Sequence edits in a minibinder against a uracil-DNA glycosylase-like protein

The target is a uracil-DNA glycosylase-like domain-containing protein from unclassified Caldilineaceae: MSEAIALRQAATDRYRPDPVKVLFVAESPPDVEERHFYFPNVPRADTLWVELTKVLYGDDFGVTKNERARKAEWLARFQADGYWMVEAVPEPIHKKRREAHVLEHKDRVLEVIADCKPSRVVLIATPVWRALEEPLRAEGVPLVQTGPVSFPGHGQQGRFREAMAAILPLLVD

The starting design is a minibinder of 66 residues: MEEFYRRNGLKDAEQFHDFVLSVVFEPPADESDDELVAKIASELKSPPEDEPILRAALEEIKALVD

Computed backbone of the complex, before any changes:
């Protein structure tokens, strides 16, 4: 296991809530080792972090230098609200075969779900949806969405926020 | 500037701002502004005459992030 994988896993585990109300399953980490969703100190914003927290908590979290300096406070709030995020593939994926890479980790994703027993699961990124929707439903995983949720990059941030806004009411008991 | 957005495959100013923001967030820390502008232009398939608009947006977003 590479040092980068171990550091990202340790950071992810540090912010695991108990109980896990909502588990977000994303595709893979950024292709930059100093940045990750769960790293509290980052030189640049993480796209998924910024866009997900914008939907959950409003604008201006994690973009500016001053906002990034406060990231640990928001990670603690994300945890306290019962939210957790894991990546299906533990290392960056370069362009090709994204769906296949996600599918190779299906059993690991199912083990994470069985271990943390989330009340709701949300799949983020089209390759994650295409690879995992059917197997997860077959295992009785509580998926709340009826279609894919685009990754919030490359001009798709508005689409992501609209899809997430429609899902948010379904995340409460 | 509606023609600019349509010509570049964008819906509106918000989508353009979001796109440039992603470019600022994603690269290795040492990419130059010229490399980032080229990346934006390549992804949008921008005509060469749009480069100054792309560069101005990049400068604005980088100032926000810093």
């Amino acid at each position: 296991m590479s040092e980068a994988i171990a550091l990202r896993q340790a950071a992810t585990d540090r912010y695991r809530p108990d109980p896990v109300k909502v588990l977000f399953v994303a595709e893979s980490p950024p292709d930059v080792e100093e940045r990750h969703f769960y790293f509290p100190n980052v030189p640049r914003a993480d796209t998924l972090w910024v866009e997900l927290t914008k939907v959950l908590y409003g604008d201006d979290f994690g973009v500016t230098k001053n906002e990034r300096a406060r990231k640990a406070e928001w990670l603690a709030r994300f945890q306290a609200d019962g939210y957790w995020m894991v990546e299906a593939v533990p290392e960056p994926i370069h362009k090709k075969r994204r769906e296949a890479h996600v599918l190779e980790h299906k059993d690991r994703v199912l083990e994470v779900i069985a271990d943390c027993k989330p009340s709701r699961v949300v799949l983020i990124a089209t390759p994650v949806w295409r690879a995992l929707e059917e197997p997860l439903r077959a295992e009785g995983v509580p998926l709340v969405q009826t279609g894919p949720v685009s990754f919030p990059g490359h001009g798709q941030q508005g689409r992501f926020r609209e899809a997430m806004a429609a899902i948010l009411p379904l995340l409460v008991d | 500037m509606e023609e600019f957005y349509r010509r570049n495959g964008l819906k509106d100013a918000e989508q353009f701002h979001d796109f440039v923001l992603s470019v600022v967030f994603e690269p290795p820390a040492d990419e130059s502004d010229d490399e980032l502008v080229a990346k934006i232009a390549s992804e949008l398939k921008s005509p060469p005459e749009d480069e100054p608009i792309l560069r101005a947006a990049l400068e604005e977003i980088k100032a926000l992030v810093d």

All structures and binding effects described here are computed predictions, not experimental measurements.

The first candidate edits the binder from Q to L at position 15, F to K at position 19 and A to K at position 29, and is predicted to weaken binding greatly. In the starting design, Q15 of helix 2 hydrogen-bonds to the backbone of target G155, F19 rests against target H154 and G155, and loop residue A29 grazes target R44. Leucine cannot make that bond and lysine lacks a flat ring, but these explanations are inferences, since the candidate has no reliable bound structure.

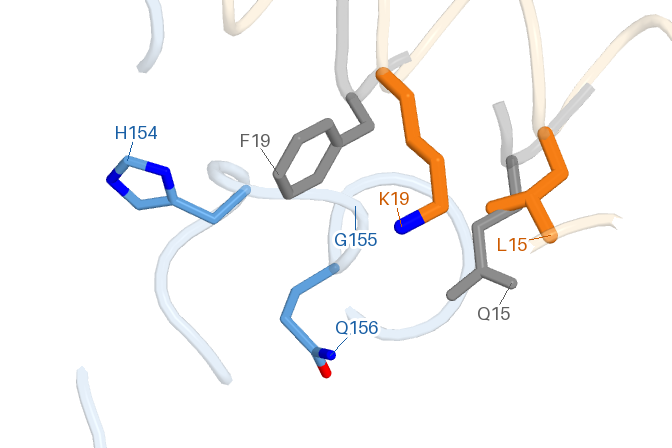
F to K at position 19 and Q to L at position 15 near target H154 and G155, with old side chains gray, new ones orange and target residues blue. Throughout, dashed lines are the polar contacts of just the one model drawn; only those that persist from model to model count as bonds in the text.

Combining E to D at position 2, F to Q at position 25 and E to Q at position 26 leaves predicted binding about unchanged. Position 2 makes no lasting contact either way. Binder Q25 keeps the backbone hydrogen bond to target R35 but gives up the ring's packing against target A45, T47, V50 and V63. Binder Q26 loses target H154 and only brushes R35, while binder L21 settles against target V63. The lost contacts may be dispensable or compensated. The starting design remains the running best.

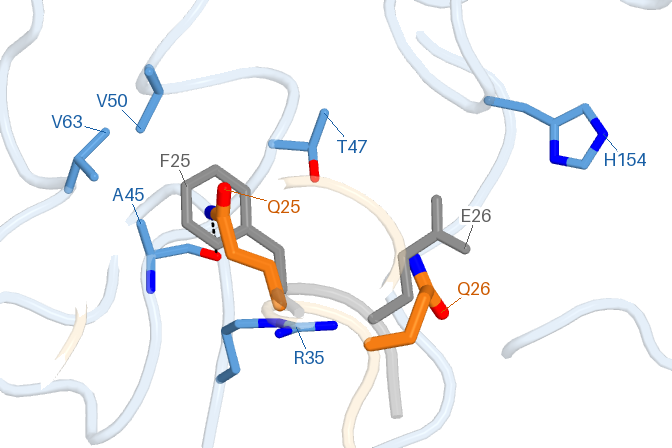
F to Q at position 25 and E to Q at position 26, with target R35, A45, T47, V50, V63 and H154.

For E to M at both positions 26 and 43, the predicted effect is strongly negative. Both binder glutamates hydrogen-bond to target H154, one from helix 2 and one from helix 3. Methionine is a poor hydrogen-bond partner, which may be why this candidate cannot be placed with confidence.

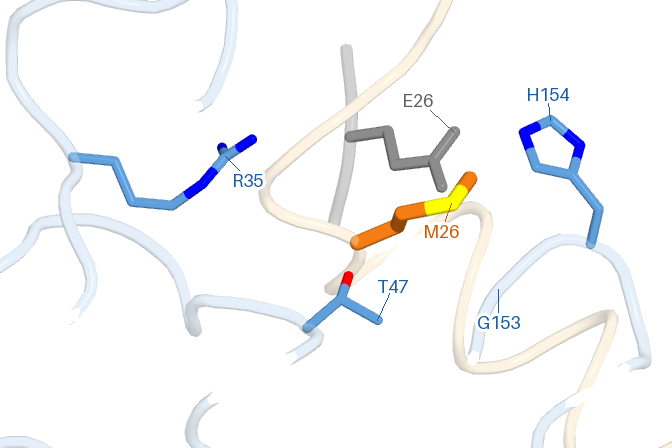
E to M at position 26, overlaid on the earlier pose, with target R35, T47 and H154.

Edits of L to A at position 21, E to L at position 26 and E to V at position 43 are predicted to weaken binding sharply. No dependable complex emerges. Both glutamate partners of target H154 again become nonpolar, suggesting a shared cause, although shortening binder L21, which lightly touches target V63, may contribute.

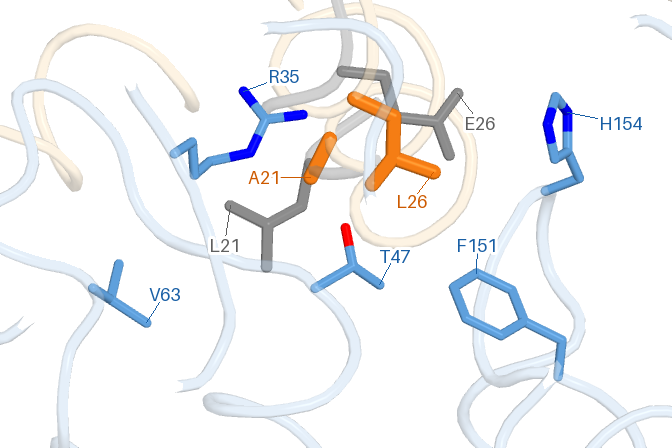
E to L at position 26 and L to A at position 21, overlaid on the earlier pose, with target T47, V63 and H154.

With D to N at position 18 and F to L at position 19, the predicted effect is large and negative. Binder D18 lies against target Q157, bonds to it through the backbone and forms a salt bridge with target R161. Asparagine should ease repulsion from nearby target E51 but forfeits the bridge, while leucine removes the ring beside target H154. The new arrangement is uncertain, and either loss could be responsible.

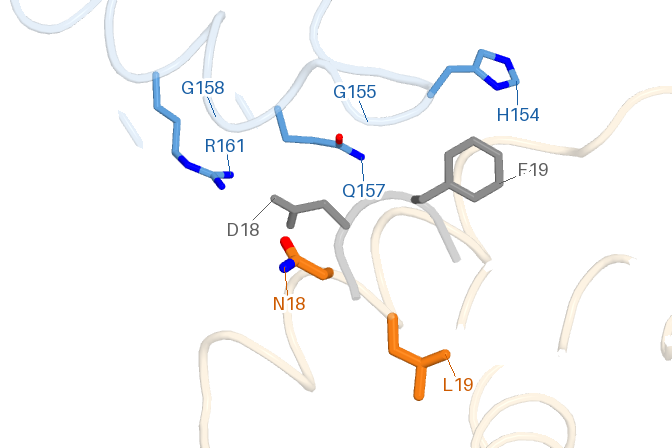
D to N at position 18 and F to L at position 19, with target H154, G155, Q157 and R161.

Pairing F to E at position 19 with E to D at position 43 gives much weaker predicted binding. Without a trustworthy structure, one can only infer that a carboxylate replaces the ring poorly against target H154 and G155, or that the shorter aspartate fails to reach that histidine.

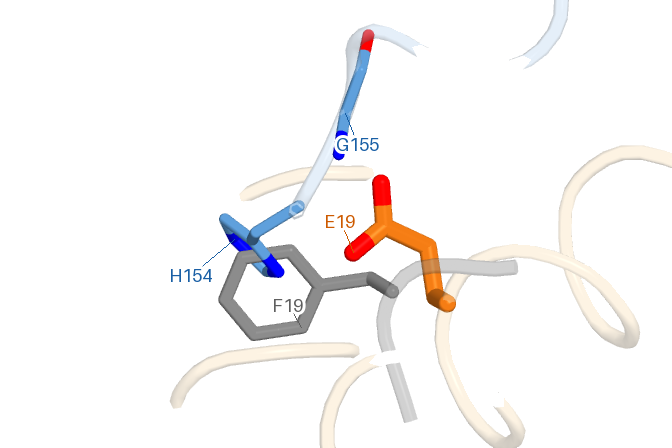
F to E at position 19, with target H154 and G155.

A candidate with D to K at position 18, S to D at position 22 and L to V at position 64 has a strongly negative predicted effect. Binder S22 originally hydrogen-bonds to target Q157 and the backbone of H154, and binder L64 leans on target V63 and T64. The new contacts are unresolved, but lysine would bring like charge toward target R161, aspartate lacks serine's hydroxyl donor, and valine has less reach than leucine.

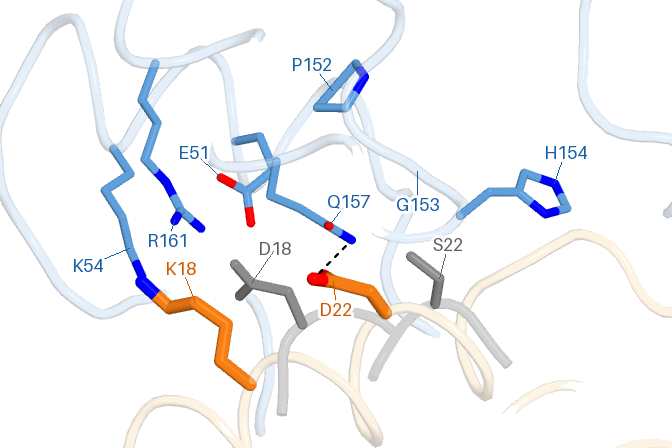
S to D at position 22 and D to K at position 18, with target E51, H154, Q157 and R161.

Together, Q to L at position 15, E to Q at position 26 and P to Y at position 28 are predicted to weaken binding substantially. The candidate finds no convincing placement. Leucine cannot bond to the backbone of target G155, and tyrosine may disturb the loop where binder P28 skims target V32 and R44. Glutamine at position 26 appears in the earlier neutral candidate, making it a less likely cause.

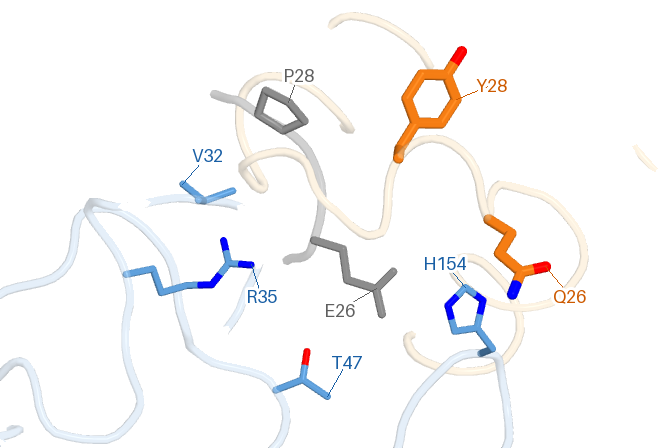
E to Q at position 26 and P to Y at position 28, overlaid on the earlier pose, with target V32, R35 and H154.

For E to Q at position 14, V to A at position 24 and V to L at position 65, predicted binding falls steeply. Binder E14 forms a salt bridge with target R161 that glutamine cannot retain. Binder V24 bonds to target R44, and binder V65 to target K65 and R68, but both use their backbones. With no reliable new structure, the role of their side chains is unclear.

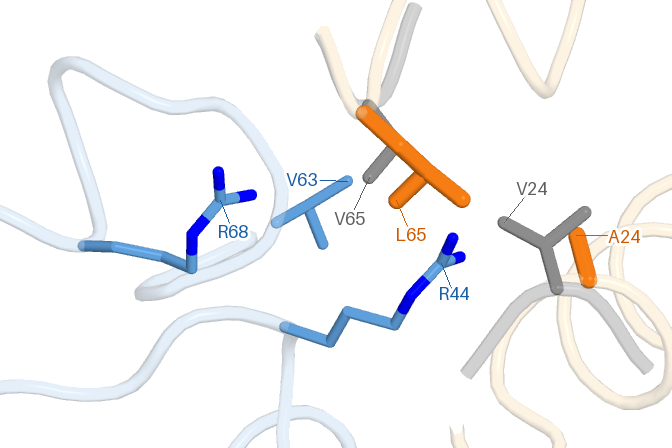
V to L at position 65 and V to A at position 24, with target R44, V63 and R68.

Introducing L to D at position 21 and A to K at position 29 is predicted to weaken binding severely. The binding mode is undetermined, though the old geometry would put an acid beside nonpolar target V63 and a positive charge beside target R44, both plausible mismatches.

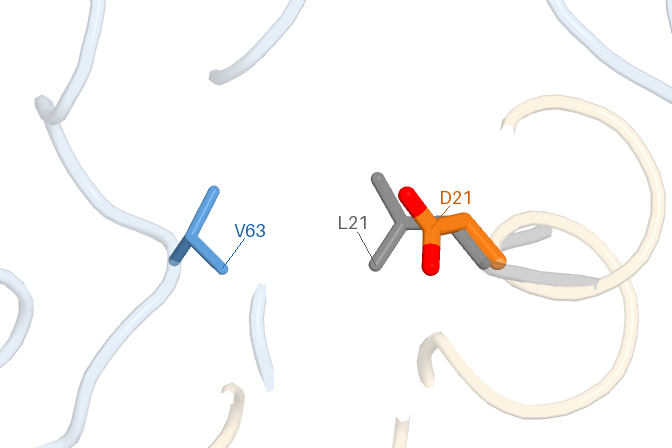
L to D at position 21, overlaid on the earlier pose, with target V63.

The combination of V to R at position 24, E to W at position 26 and A to W at position 29 has a large negative predicted effect. No credible complex results. Arginine may repel target R44, and the tryptophans may crowd the surface near target H154 and R44. The running best is still the starting design.

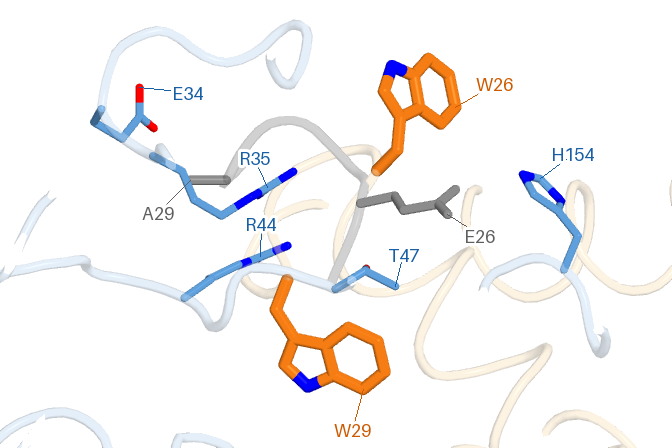
E to W at position 26 and A to W at position 29, overlaid on the earlier pose, with target R35, R44 and H154.

The combination of F to Q at position 25 and P to N at position 27 is predicted to strengthen binding greatly. Binder Q25 keeps its contacts with target R35 and A45, leaves V50 and V63, and now hydrogen-bonds to target T47, whose hydroxyl suits an amide. The backbone bond at binder position 27 moves from target R44 to R35. Binder E26 gains hydrogen bonds to target R35 and T47, binder L21 closes onto target V63, and binder V24 loses its bond to target R44.

Glutamine at position 25 brings no net gain in the earlier combination, so replacing the rigid proline may let this polar network form, although neither edit is tested alone. Both are carried forward in the new running best.

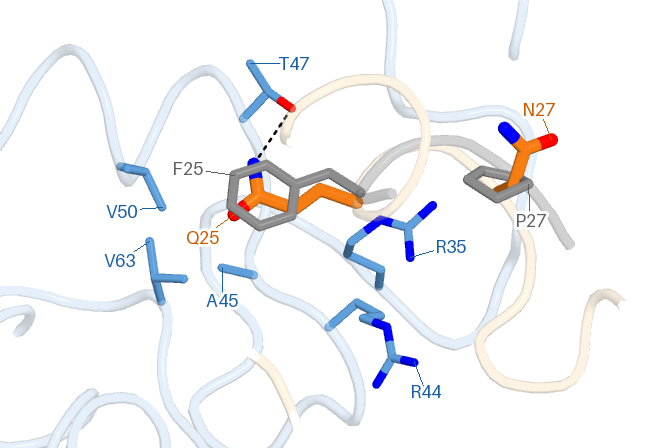
F to Q at position 25 and P to N at position 27, with target R35, R44, A45 and T47.

On this background, K to Q at position 62, L to F at position 64 and V to N at position 65 have a strongly negative predicted effect. Removing binder K62 should relieve repulsion from target R44, yet the candidate has no well-defined pose. Phenylalanine may fit poorly against target V63 and T64, or asparagine may unsettle the end of helix 4, where binder V65 contacts target R44 and R68.

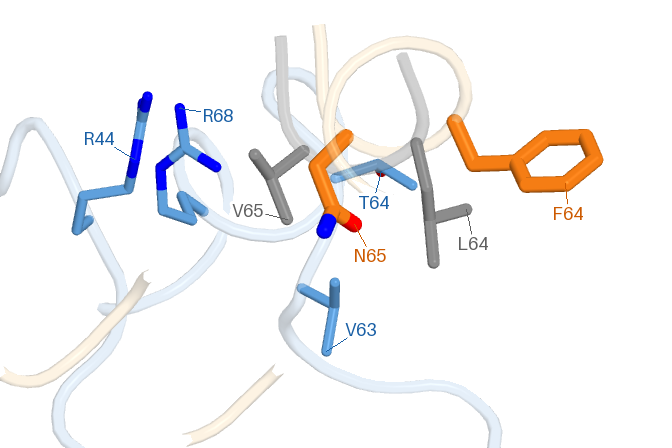
V to N at position 65 and L to F at position 64, overlaid on the earlier pose, with target R44, V63, T64 and R68.

Editing F to M at position 19 and K to G at position 45 is predicted to weaken binding. Binder M19 still meets target H154 but no longer covers G155, and binder S22 loses its hydrogen bond to target Q157. Position 45 has no persistent contact in either form, so the missing ring is the likelier explanation.

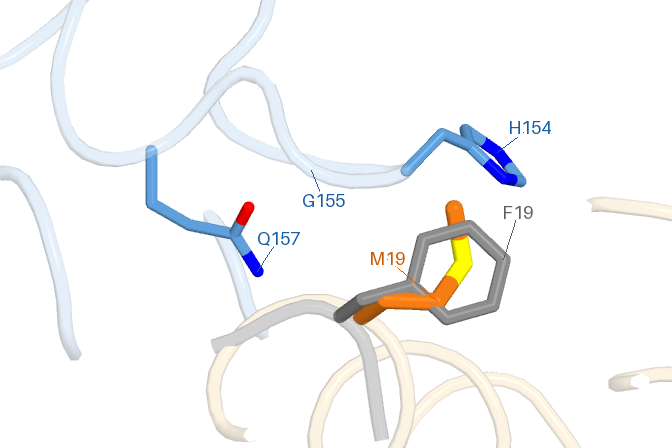
F to M at position 19, with target H154, G155 and Q157.

With D to S at position 18 and P to Y at position 28, predicted binding is far weaker. Serine cannot keep the salt bridge to target R161, and tyrosine replaces a proline that now sits against target V32. The complex is too uncertain to distinguish these possible causes.

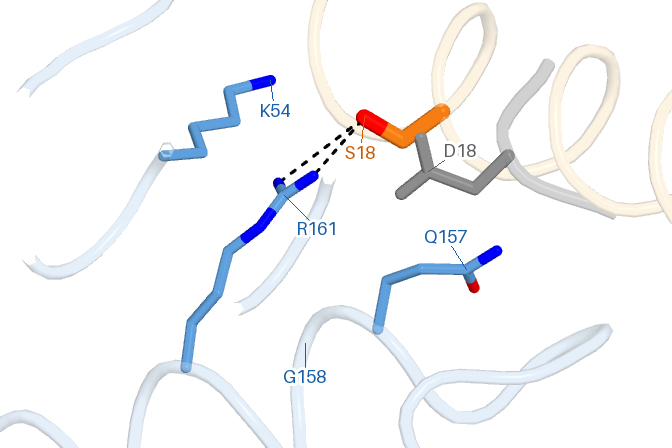
D to S at position 18, with target Q157, G158 and R161.

For P to M at position 28 and V to I at position 65, the predicted effect is negative. Both positions keep their partners, target V32 for the former and target R44 and R68 for the latter. Binder V24 regains its backbone bond to target R44, but binder N27 loses its bond to target R35 and binder A29 its packing against target P43 and R44. Proline may therefore help position the surrounding loop.

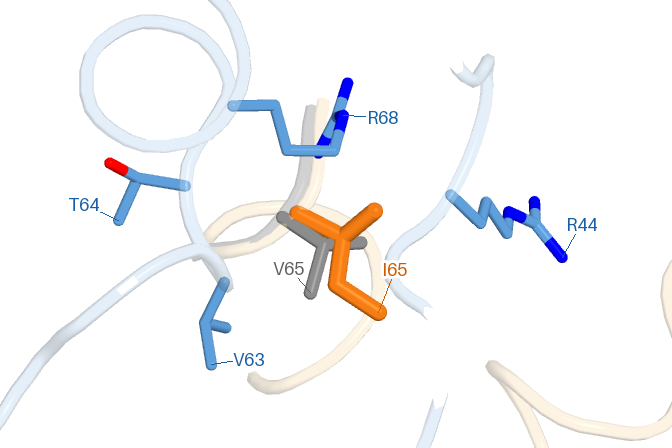
V to I at position 65, with target R44, T64 and R68.

A candidate carrying E to Q at position 14, F to Y at position 19 and E to Y at position 43 is predicted to weaken binding. Binder Y19 preserves the packing against target H154 and G155. However, binder Q14 loses the salt bridge to target R161, binder Y43 touches target H154 without a hydrogen bond, and binder N27 loses its bond to target R35. These polar losses plausibly explain the decline, and the running best is unchanged.

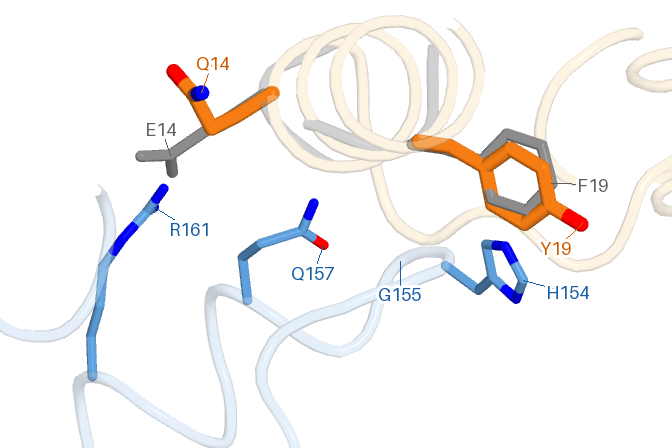
F to Y at position 19 and E to Q at position 14, with target H154, G155 and R161.

For A to V at position 29, K to G at position 45 and K to L at position 62, the predicted effect is positive. Binder L62 only grazes target R44, but removes a like charge from its vicinity. Binder V29 stays against target P43 and R44 while losing a backbone bond to target E34, and position 45 still has no stable contact. Binder E26 also loses its backbone bond to target R35, and binder V65 its packing against target R44. Reduced repulsion may outweigh these losses, though no edit is isolated. All three are carried forward.

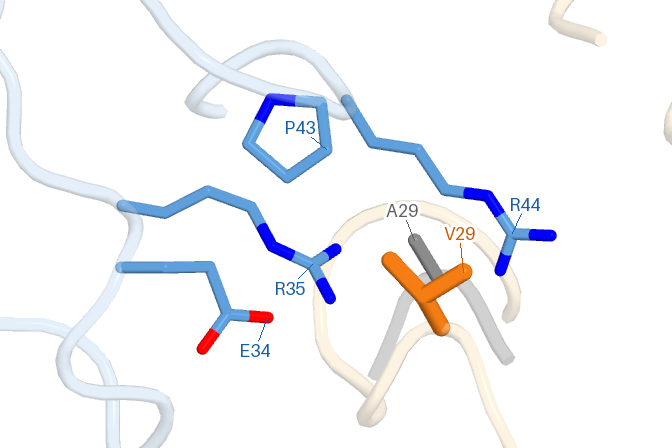
A to V at position 29, with target E34, P43 and R44.

The overall best design thus carries Q25, N27, V29, G45 and L62. Its interface is modelled with confidence, and its predicted binding is far stronger than that of the start. Its sequence is: MEEFYRRNGLKDAEQFHDFVLSVVQENPVDESDDELVAKIASELGSPPEDEPILRAALEEILALVD

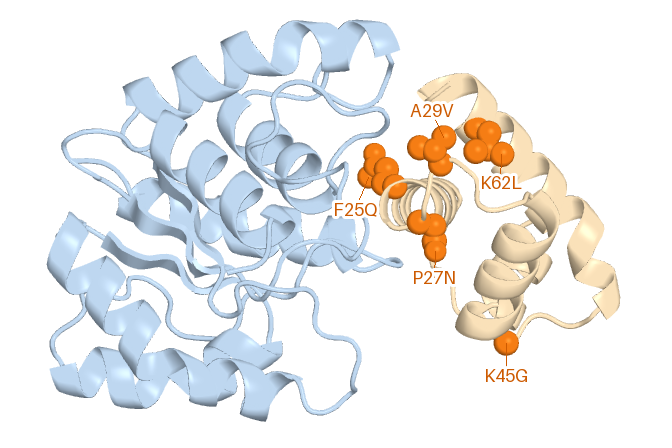
The final complex, with the target pale blue, the binder pale orange and side chains that differ from the start as orange spheres.

The predictions favor an interface carried by binder helix 2, with acids at positions 14 and 18 for target R161, glutamine at 15 for the backbone of target G155, an aromatic ring at 19 over target H154 and G155, and serine at 22 for target H154 and Q157. Glutamates at binder positions 26 and 43 supply further hydrogen bonds to that histidine, although glutamine at 26 is tolerated in one combination. Near target R35 and T47, the favored binder pair is Q25 with N27. Moderately sized nonpolar side chains at binder positions 21, 28, 29 and 64 provide packing, and the backbone of binder V65 bonds to target R68.

The predictions disfavor positive charge near target R44 or R161, nonpolar replacements for both glutamates at target H154, and bulkier residues at binder positions 28, 64 and 65. Because every candidate combines edits, these preferences are better supported as a set than individually.